# Side-chain swaps in a nanobody designed against profilin

A tryptophan in the N-terminal helix of profilin, an actin-binding protein taken here from a rosid plant, was the most distinctive residue of the site addressed by this nanobody (VHH).

Target sequence: MSWQTYVDDHLMCDIDGHHLTSAAIVGHDGSVWAQSSNFPQFKPEEIAAIMKDFEEPGSLAPTGLHLGGTKYMVIQGEPGAVIRGKKGSGGVTVKKTGQALIFGIYDEPLTPGQCNMIVERLGDYLIDQGL

Starting nanobody: EVQLVESGGRLVRTGGSLRLSCAASGDLRGIYVMGWFRQAPGKEREVVAEINGFDGKTWHADFVKGRFTISRDNAKNTVYLQMNSLKPEDTAVYYCAAEQLLSGGTSEIHWGQGTQVTVSS

Predicted starting complex, target first:
Amino acid sequence: MSWQTYVDDHLMCDIDGHHLTSAAIVGHDGSVWAQSSNFPQFKPEEIAAIMKDFEEPGSLAPTGLHLGGTKYMVIQGEPGAVIRGKKGSGGVTVKKTGQALIFGIYDEPLTPGQCNMIVERLGDYLIDQGL
Amino acid sequence: EVQLVESGGRLVRTGGSLRLSCAASGDLRGIYVMGWFRQAPGKEREVVAEINGFDGKTWHADFVKGRFTISRDNAKNTVYLQMNSLKPEDTAVYYCAAEQLLSGGTSEIHWGQGTQVTVSS
Repeated sequence: MSWQTYVDDHLMCDIDGHHLTSAAIVGHDGSVWAQSSNFPQFKPEEIAAIMKDFEEPGSLAPTGLHLGGTKYMVIQGEPGAVIRGKKGSGGVTVKKTGQALIFGIYDEPLTPGQCNMIVERLGDYLIDQGL
Repeated sequence: EVQLVESGGRLVRTGGSLRLSCAASGDLRGIYVMGWFRQAPGKEREVVAEINGFDGKTWHADFVKGRFTISRDNAKNTVYLQMNSLKPEDTAVYYCAAEQLLSGGTSEIHWGQGTQVTVSS
């Protein structure tokens, strides 16, 4: 058993025959706790910028959310708790917990709401567990 | 510290049924999965069944599928193993285990003391 099971079974889960494009659980310092095999390789400065927005909400809006070299337009999230980004028919949800960041990347036919539900439900559970 | 206490193991006849219980106590935050393992004399410990703490989904080993059912009572922090159609080859010490997720992306496994199940001809 490992953190990888959370990614494989609970983030990359089946939703009406579909799933997230990729997913990961990353420590606040950028260390990867677990990720799907196709999760984009990201840079430390990308994680640091995301953490800064959680600490100072709105800091990503002027420049966008960058992850693995992909730029997402920041859309309405939940300050200090959830950052959401959009690119074309897809996007990303980032949920902050006490110890980690949960990433979900989606594209059609998965909807933004389904991605949010998958990512945020796990995040809320981990917060309840002190993680 | 997490503590797991099994109970319910006893002698039963072939074809009989038995329910094992595992009561969890202590700091249970981060417990992701709980499960049952067994170890027969001269054999390695093997996983029997697991139940996920997040979504309640279960998994059962092929050698017990259709006969054993894992379940959980969240209010009592207790996990059960319902064992039906018991066979002599099910004779083993049954251990409860829990995996606790820790910050930094690691985990820790906690074990109970075990409970003996003996299935007679």

Nothing was measured in the laboratory: every structure was predicted, and every effect was judged from the computed interface. Residues are numbered sequentially along each chain, without an antibody numbering scheme.

In the starting model, the binder's CDR3 loop lay against target Trp3, Tyr6 and Gln99. CDR2 met target His10 and the helix bearing Arg121, Leu122 and Tyr125, while CDR1 reached Thr5, Tyr6, Tyr125 and Gln129. Each step applied one or two script-chosen swaps to the template, meaning the best design so far, and was compared with it.

## Step 1: G53N and L101W

In this model, G53N with L101W appeared to leave the nanobody worse at binding profilin. Binder Gly53 in CDR2 had grazed target Tyr125, and Leu101 in CDR3 had rested against target Trp3 and Tyr6. The variant could not be placed reliably. Either larger side chain may have crowded the interface, but their effects were not separated, and neither was kept.

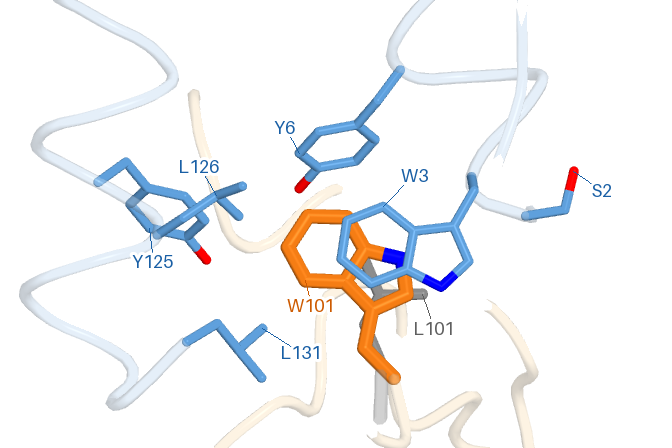
The L101W swap is shown near target Trp3, Tyr6 and Tyr125, with the old side chain gray, the new one orange and target residues blue. Here and below, any dashes link polar atoms that lie close in one sampled model; some don't hold up in repeat predictions, and the text doesn't count them.

## Step 2: S103A

With S103A, predicted binding improved over the template. This CDR3 residue lay against target Gln99 both as serine and as alanine. The swap removed a hydroxyl, which is costly to bury without a hydrogen-bond partner, so a plain methyl group may have suited the spot better. The variant became the template.

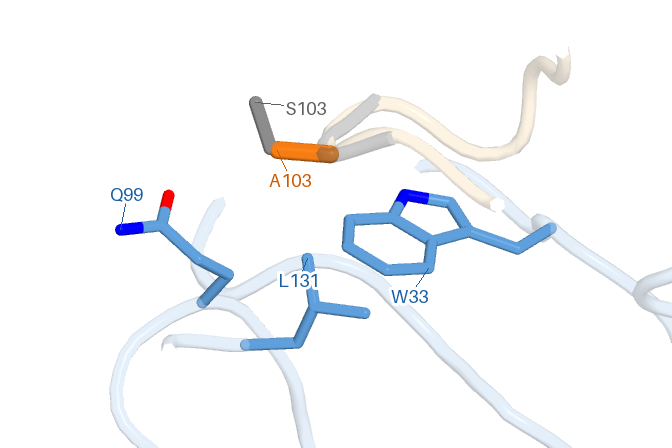
The S103A swap is shown with target Trp33, Gln99 and Leu131.

## Step 3: T106N

For T106N, the model expected binding to hold. Threonine and asparagine at this CDR3 position both formed a backbone hydrogen bond to target Trp3. Such a bond needs no particular side chain, which probably explained the tolerance. The template kept Thr106.

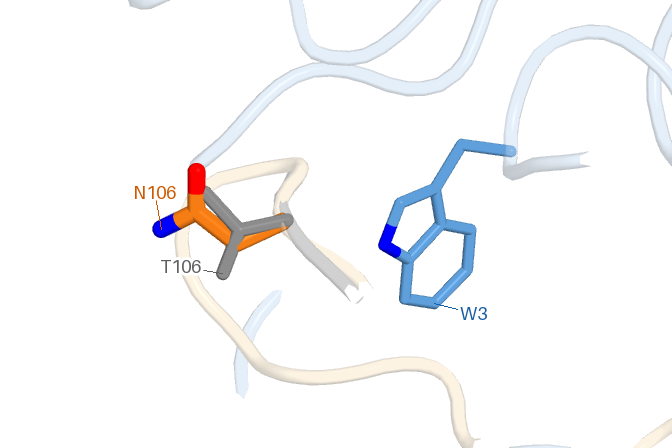
The T106N swap is shown beside target Trp3.

## Step 4: G105A

G105A appeared, in the model, to leave the nanobody far worse at binding. Gly105 in CDR3 had only brushed target Trp3 and Trp33, yet with one added methyl group the complex had no dependable predicted arrangement. Glycine fits tight spaces and adopts backbone angles that other residues disfavor, and either property may have mattered. The swap was dropped.

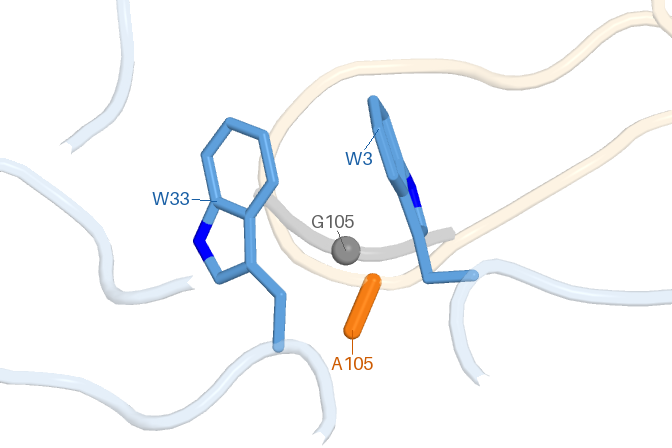
The G105A swap is shown with target Trp3 and Trp33.

## Step 5: G53D and L102Y

With G53D and L102Y together, computed binding improved over the template. Binder Gly53 had hydrogen-bonded through its backbone to target Tyr125 in that template, and Asp53 now bonded to the same residue through its side chain. Binder Tyr102 preserved the backbone bond that leucine had made to target Trp3.

Elsewhere, binder Tyr32 gained a hydrogen bond to target His10, and binder Ala103 settled against target Trp33. A carboxylate is a good partner for a tyrosine hydroxyl, and an aromatic ring might have steadied CDR3, but neither swap could be credited alone. Both were carried forward.

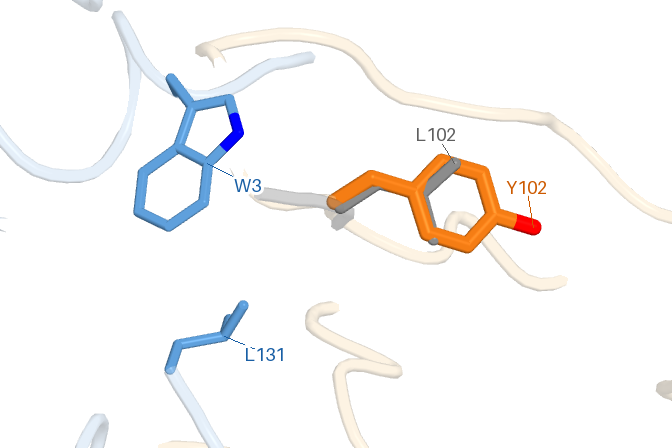
The L102Y swap is shown with target Trp3 and Leu131.

## Step 6: G104V and G105Y

For G104V with G105Y, the model expected binding to fall sharply. Both CDR3 glycines had lightly touched target Trp33, and Gly105 also Trp3. With the bulkier pair, the binder's placement became uncertain. Step 4 suggested that replacing Gly105 could have been enough, leaving the valine's share unknown. The template stayed unchanged.

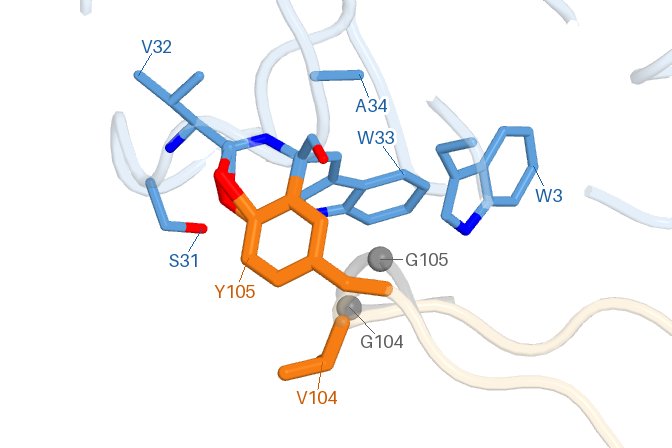
The G104V and G105Y swaps are shown with target Trp3, Ser31, Val32, Trp33 and Ala34.

## Step 7: F54Y

In this model, F54Y appeared to make the nanobody better at binding profilin. Phe54 in CDR2 had nestled among target Tyr6, His10, Arg121, Leu122 and Tyr125. Tyrosine stayed in that pocket and added hydrogen bonds to Arg121 and the backbone of Leu122. The gain plausibly came from a hydroxyl that found polar partners while the ring remained packed. Tyr54 entered the template.

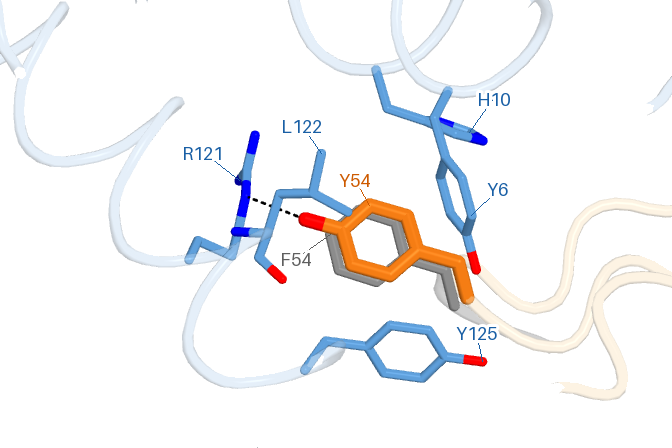
The F54Y swap is shown among target Tyr6, His10, Arg121, Leu122 and Tyr125.

## Step 8: G104W

With G104W, predicted binding deteriorated greatly against the template. Binder Gly104 had skimmed target Trp33, whereas the tryptophan lay against target Asp29. Accommodating so large a ring may have distorted CDR3, at a cost that the new contact did not repay. Gly104 was retained.

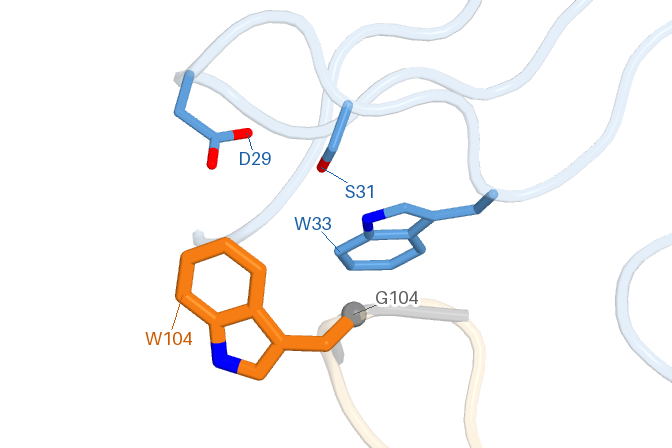
The G104W swap is shown with target Asp29, Ser31 and Trp33.

## Step 9: R29L

For R29L, the model expected binding to stay about level. Arginine and leucine at this CDR1 position both leaned on target Gln129. The contact therefore seemed to depend little on charge, perhaps because leucine could stand in for arginine's aliphatic stem. The template kept Arg29.

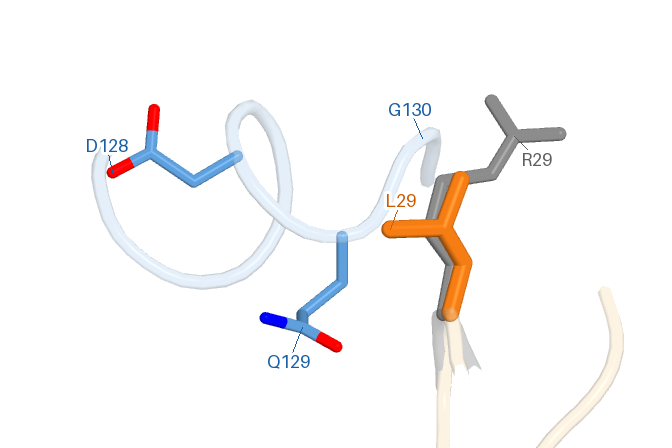
The R29L swap is shown with target Asp128, Gln129 and Gly130.

## Step 10: Y102T

In the model, Y102T appeared to leave the nanobody worse at binding. The backbone hydrogen bond from this CDR3 position to target Trp3 survived, so that contact did not explain the decline. The small, beta-branched threonine may have covered less surface or favored a different loop shape. Tyr102 remained.

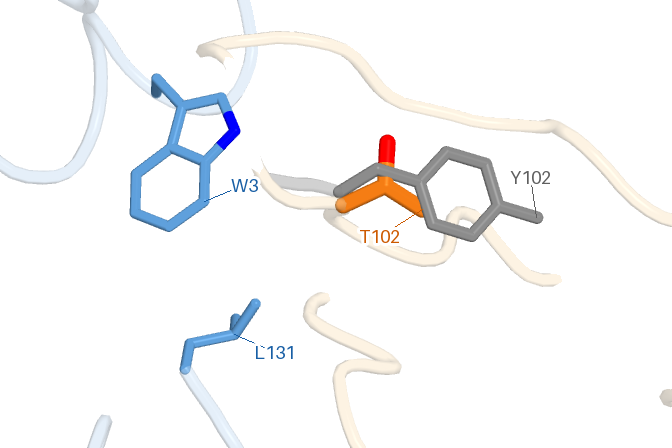
The Y102T swap is shown with target Trp3 and Leu131.

## Step 11: Y32A

With Y32A, modelled binding improved over the template. Tyr32 in CDR1 had contacted target Thr5, Tyr6 and His10, hydrogen-bonding to the histidine, whereas alanine scarcely reached Tyr6. Meanwhile, binder Glu99 in CDR3 gained a hydrogen bond to the backbone of target Met1.

Removing the ring may have let profilin's N terminus settle more comfortably against the binder, suggesting that even a well-connected side chain can hinder the overall fit. Ala32 was carried forward.

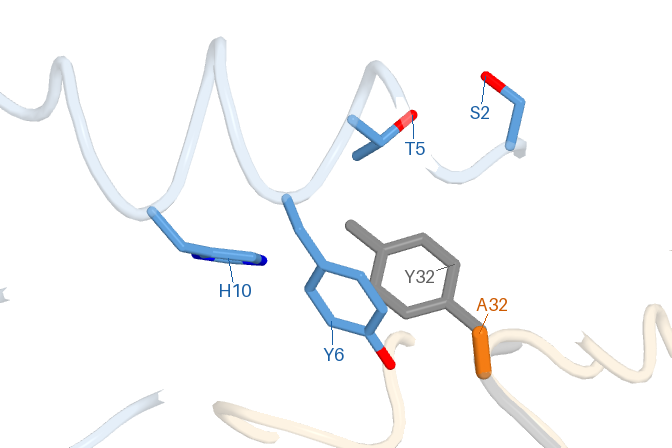
The Y32A swap is shown with target Ser2, Thr5, Tyr6 and His10.

## Step 12: G105N

For G105N, the model expected binding to fall. Like glycine, the asparagine made only glancing contact with target Trp3 and Trp33. However, neighboring binder Thr106 lost its backbone hydrogen bond to Trp3, while binder Asp55 came to rest on target His10. The lost bond was consistent with Gly105 serving mainly to shape CDR3. The swap was not kept.

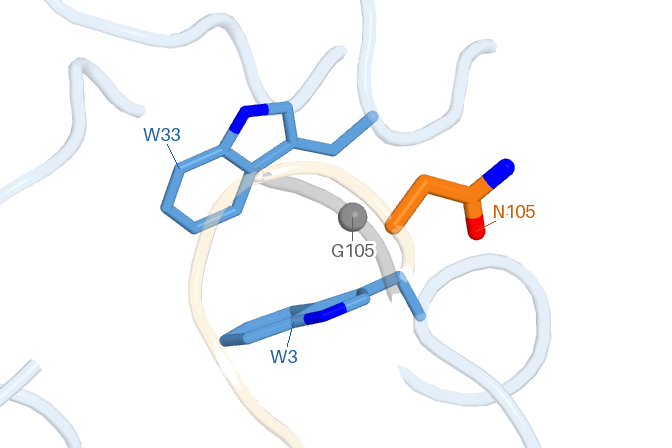
The G105N swap is shown with target Trp3 and Trp33.

## Step 13: E50I

In this model, E50I appeared to leave the nanobody no better or worse at binding. Glu50 in CDR2 had just reached target Met1, and isoleucine made no consistent contact with profilin. Binder Val33 and Glu99 also lost their contacts with Met1, but Glu99 picked up a hydrogen bond to target Ser2. The target's N terminus may have been flexible enough to trade one arrangement for another. The template kept Glu50.

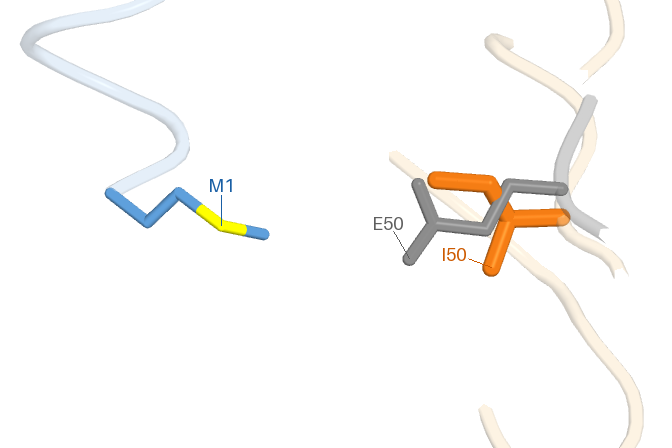
The E50I swap is shown with target Met1.

## Step 14: D53G and T106G

With D53G and T106G together, predicted binding deteriorated relative to the template. Binder position 53 reverted from a side-chain to a backbone hydrogen bond with target Tyr125, and binder Gly106 maintained the backbone bond to target Trp3. Loss of the carboxylate, greater loop flexibility or both could have been responsible, since neither swap was tested alone. Both were discarded.

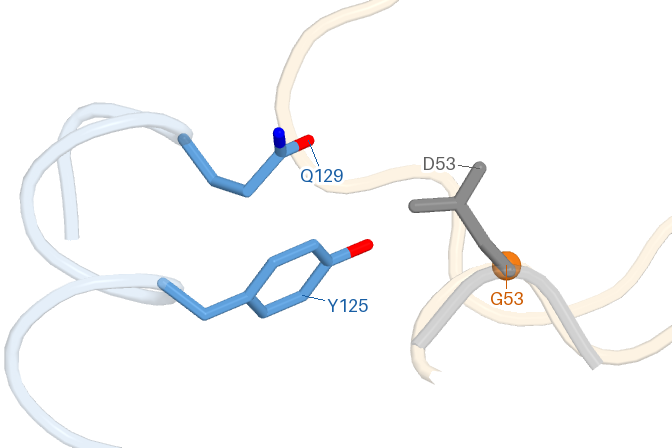
The D53G swap is shown with target Tyr125 and Gln129.

## Step 15: Y102H

For Y102H, the model expected binding to hold. Histidine preserved the backbone hydrogen bond from CDR3 to target Trp3. Threonine had done so too and fared worse, which suggested that a flat ring, or the absence of beta-branching, mattered more than the tyrosine hydroxyl. The template kept Tyr102.

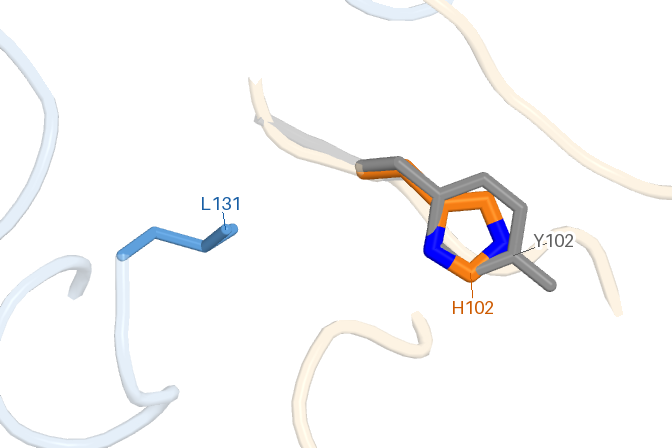
The Y102H swap is shown beside target Leu131.

## The design with Y32A, G53D, F54Y, L102Y and S103A

The best design overall was the template set at step 11. It was predicted to bind far better than the starting nanobody, and its interface was modelled with confidence.

Final nanobody: EVQLVESGGRLVRTGGSLRLSCAASGDLRGIAVMGWFRQAPGKEREVVAEINDYDGKTWHADFVKGRFTISRDNAKNTVYLQMNSLKPEDTAVYYCAAEQLYAGGTSEIHWGQGTQVTVSS

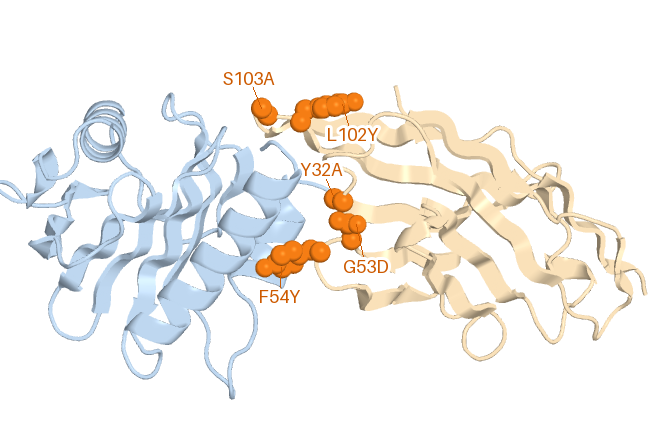
The whole final complex is shown with profilin pale blue, the nanobody pale orange and the side chains that differ from the start as orange spheres.

## What profilin wanted from a binder

The predictions favored a tyrosine at binder position 54, with its ring among target Tyr6, His10, Leu122 and Tyr125 and its hydroxyl able to reach Arg121 and the Leu122 backbone. Beside it, binder Asn52 bonded to target His10 and binder Asp53 to target Tyr125, although the former was never varied and the latter was changed only alongside other swaps.

Around target Trp3, the preferred design used packing from binder Leu101 and backbone hydrogen bonds from positions 102 and 106. The predictions favored tyrosine or histidine over threonine at 102 and alanine over serine at 103, and accepted threonine or asparagine at 106. Elsewhere in the binder, they preferred alanine to tyrosine at 32 and tolerated leucine at 29 and isoleucine at 50.

The clearest thing to avoid was added bulk at binder Gly104 and Gly105. These residues hardly contacted profilin, yet every variant that replaced either was predicted to bind worse, usually by a wide margin.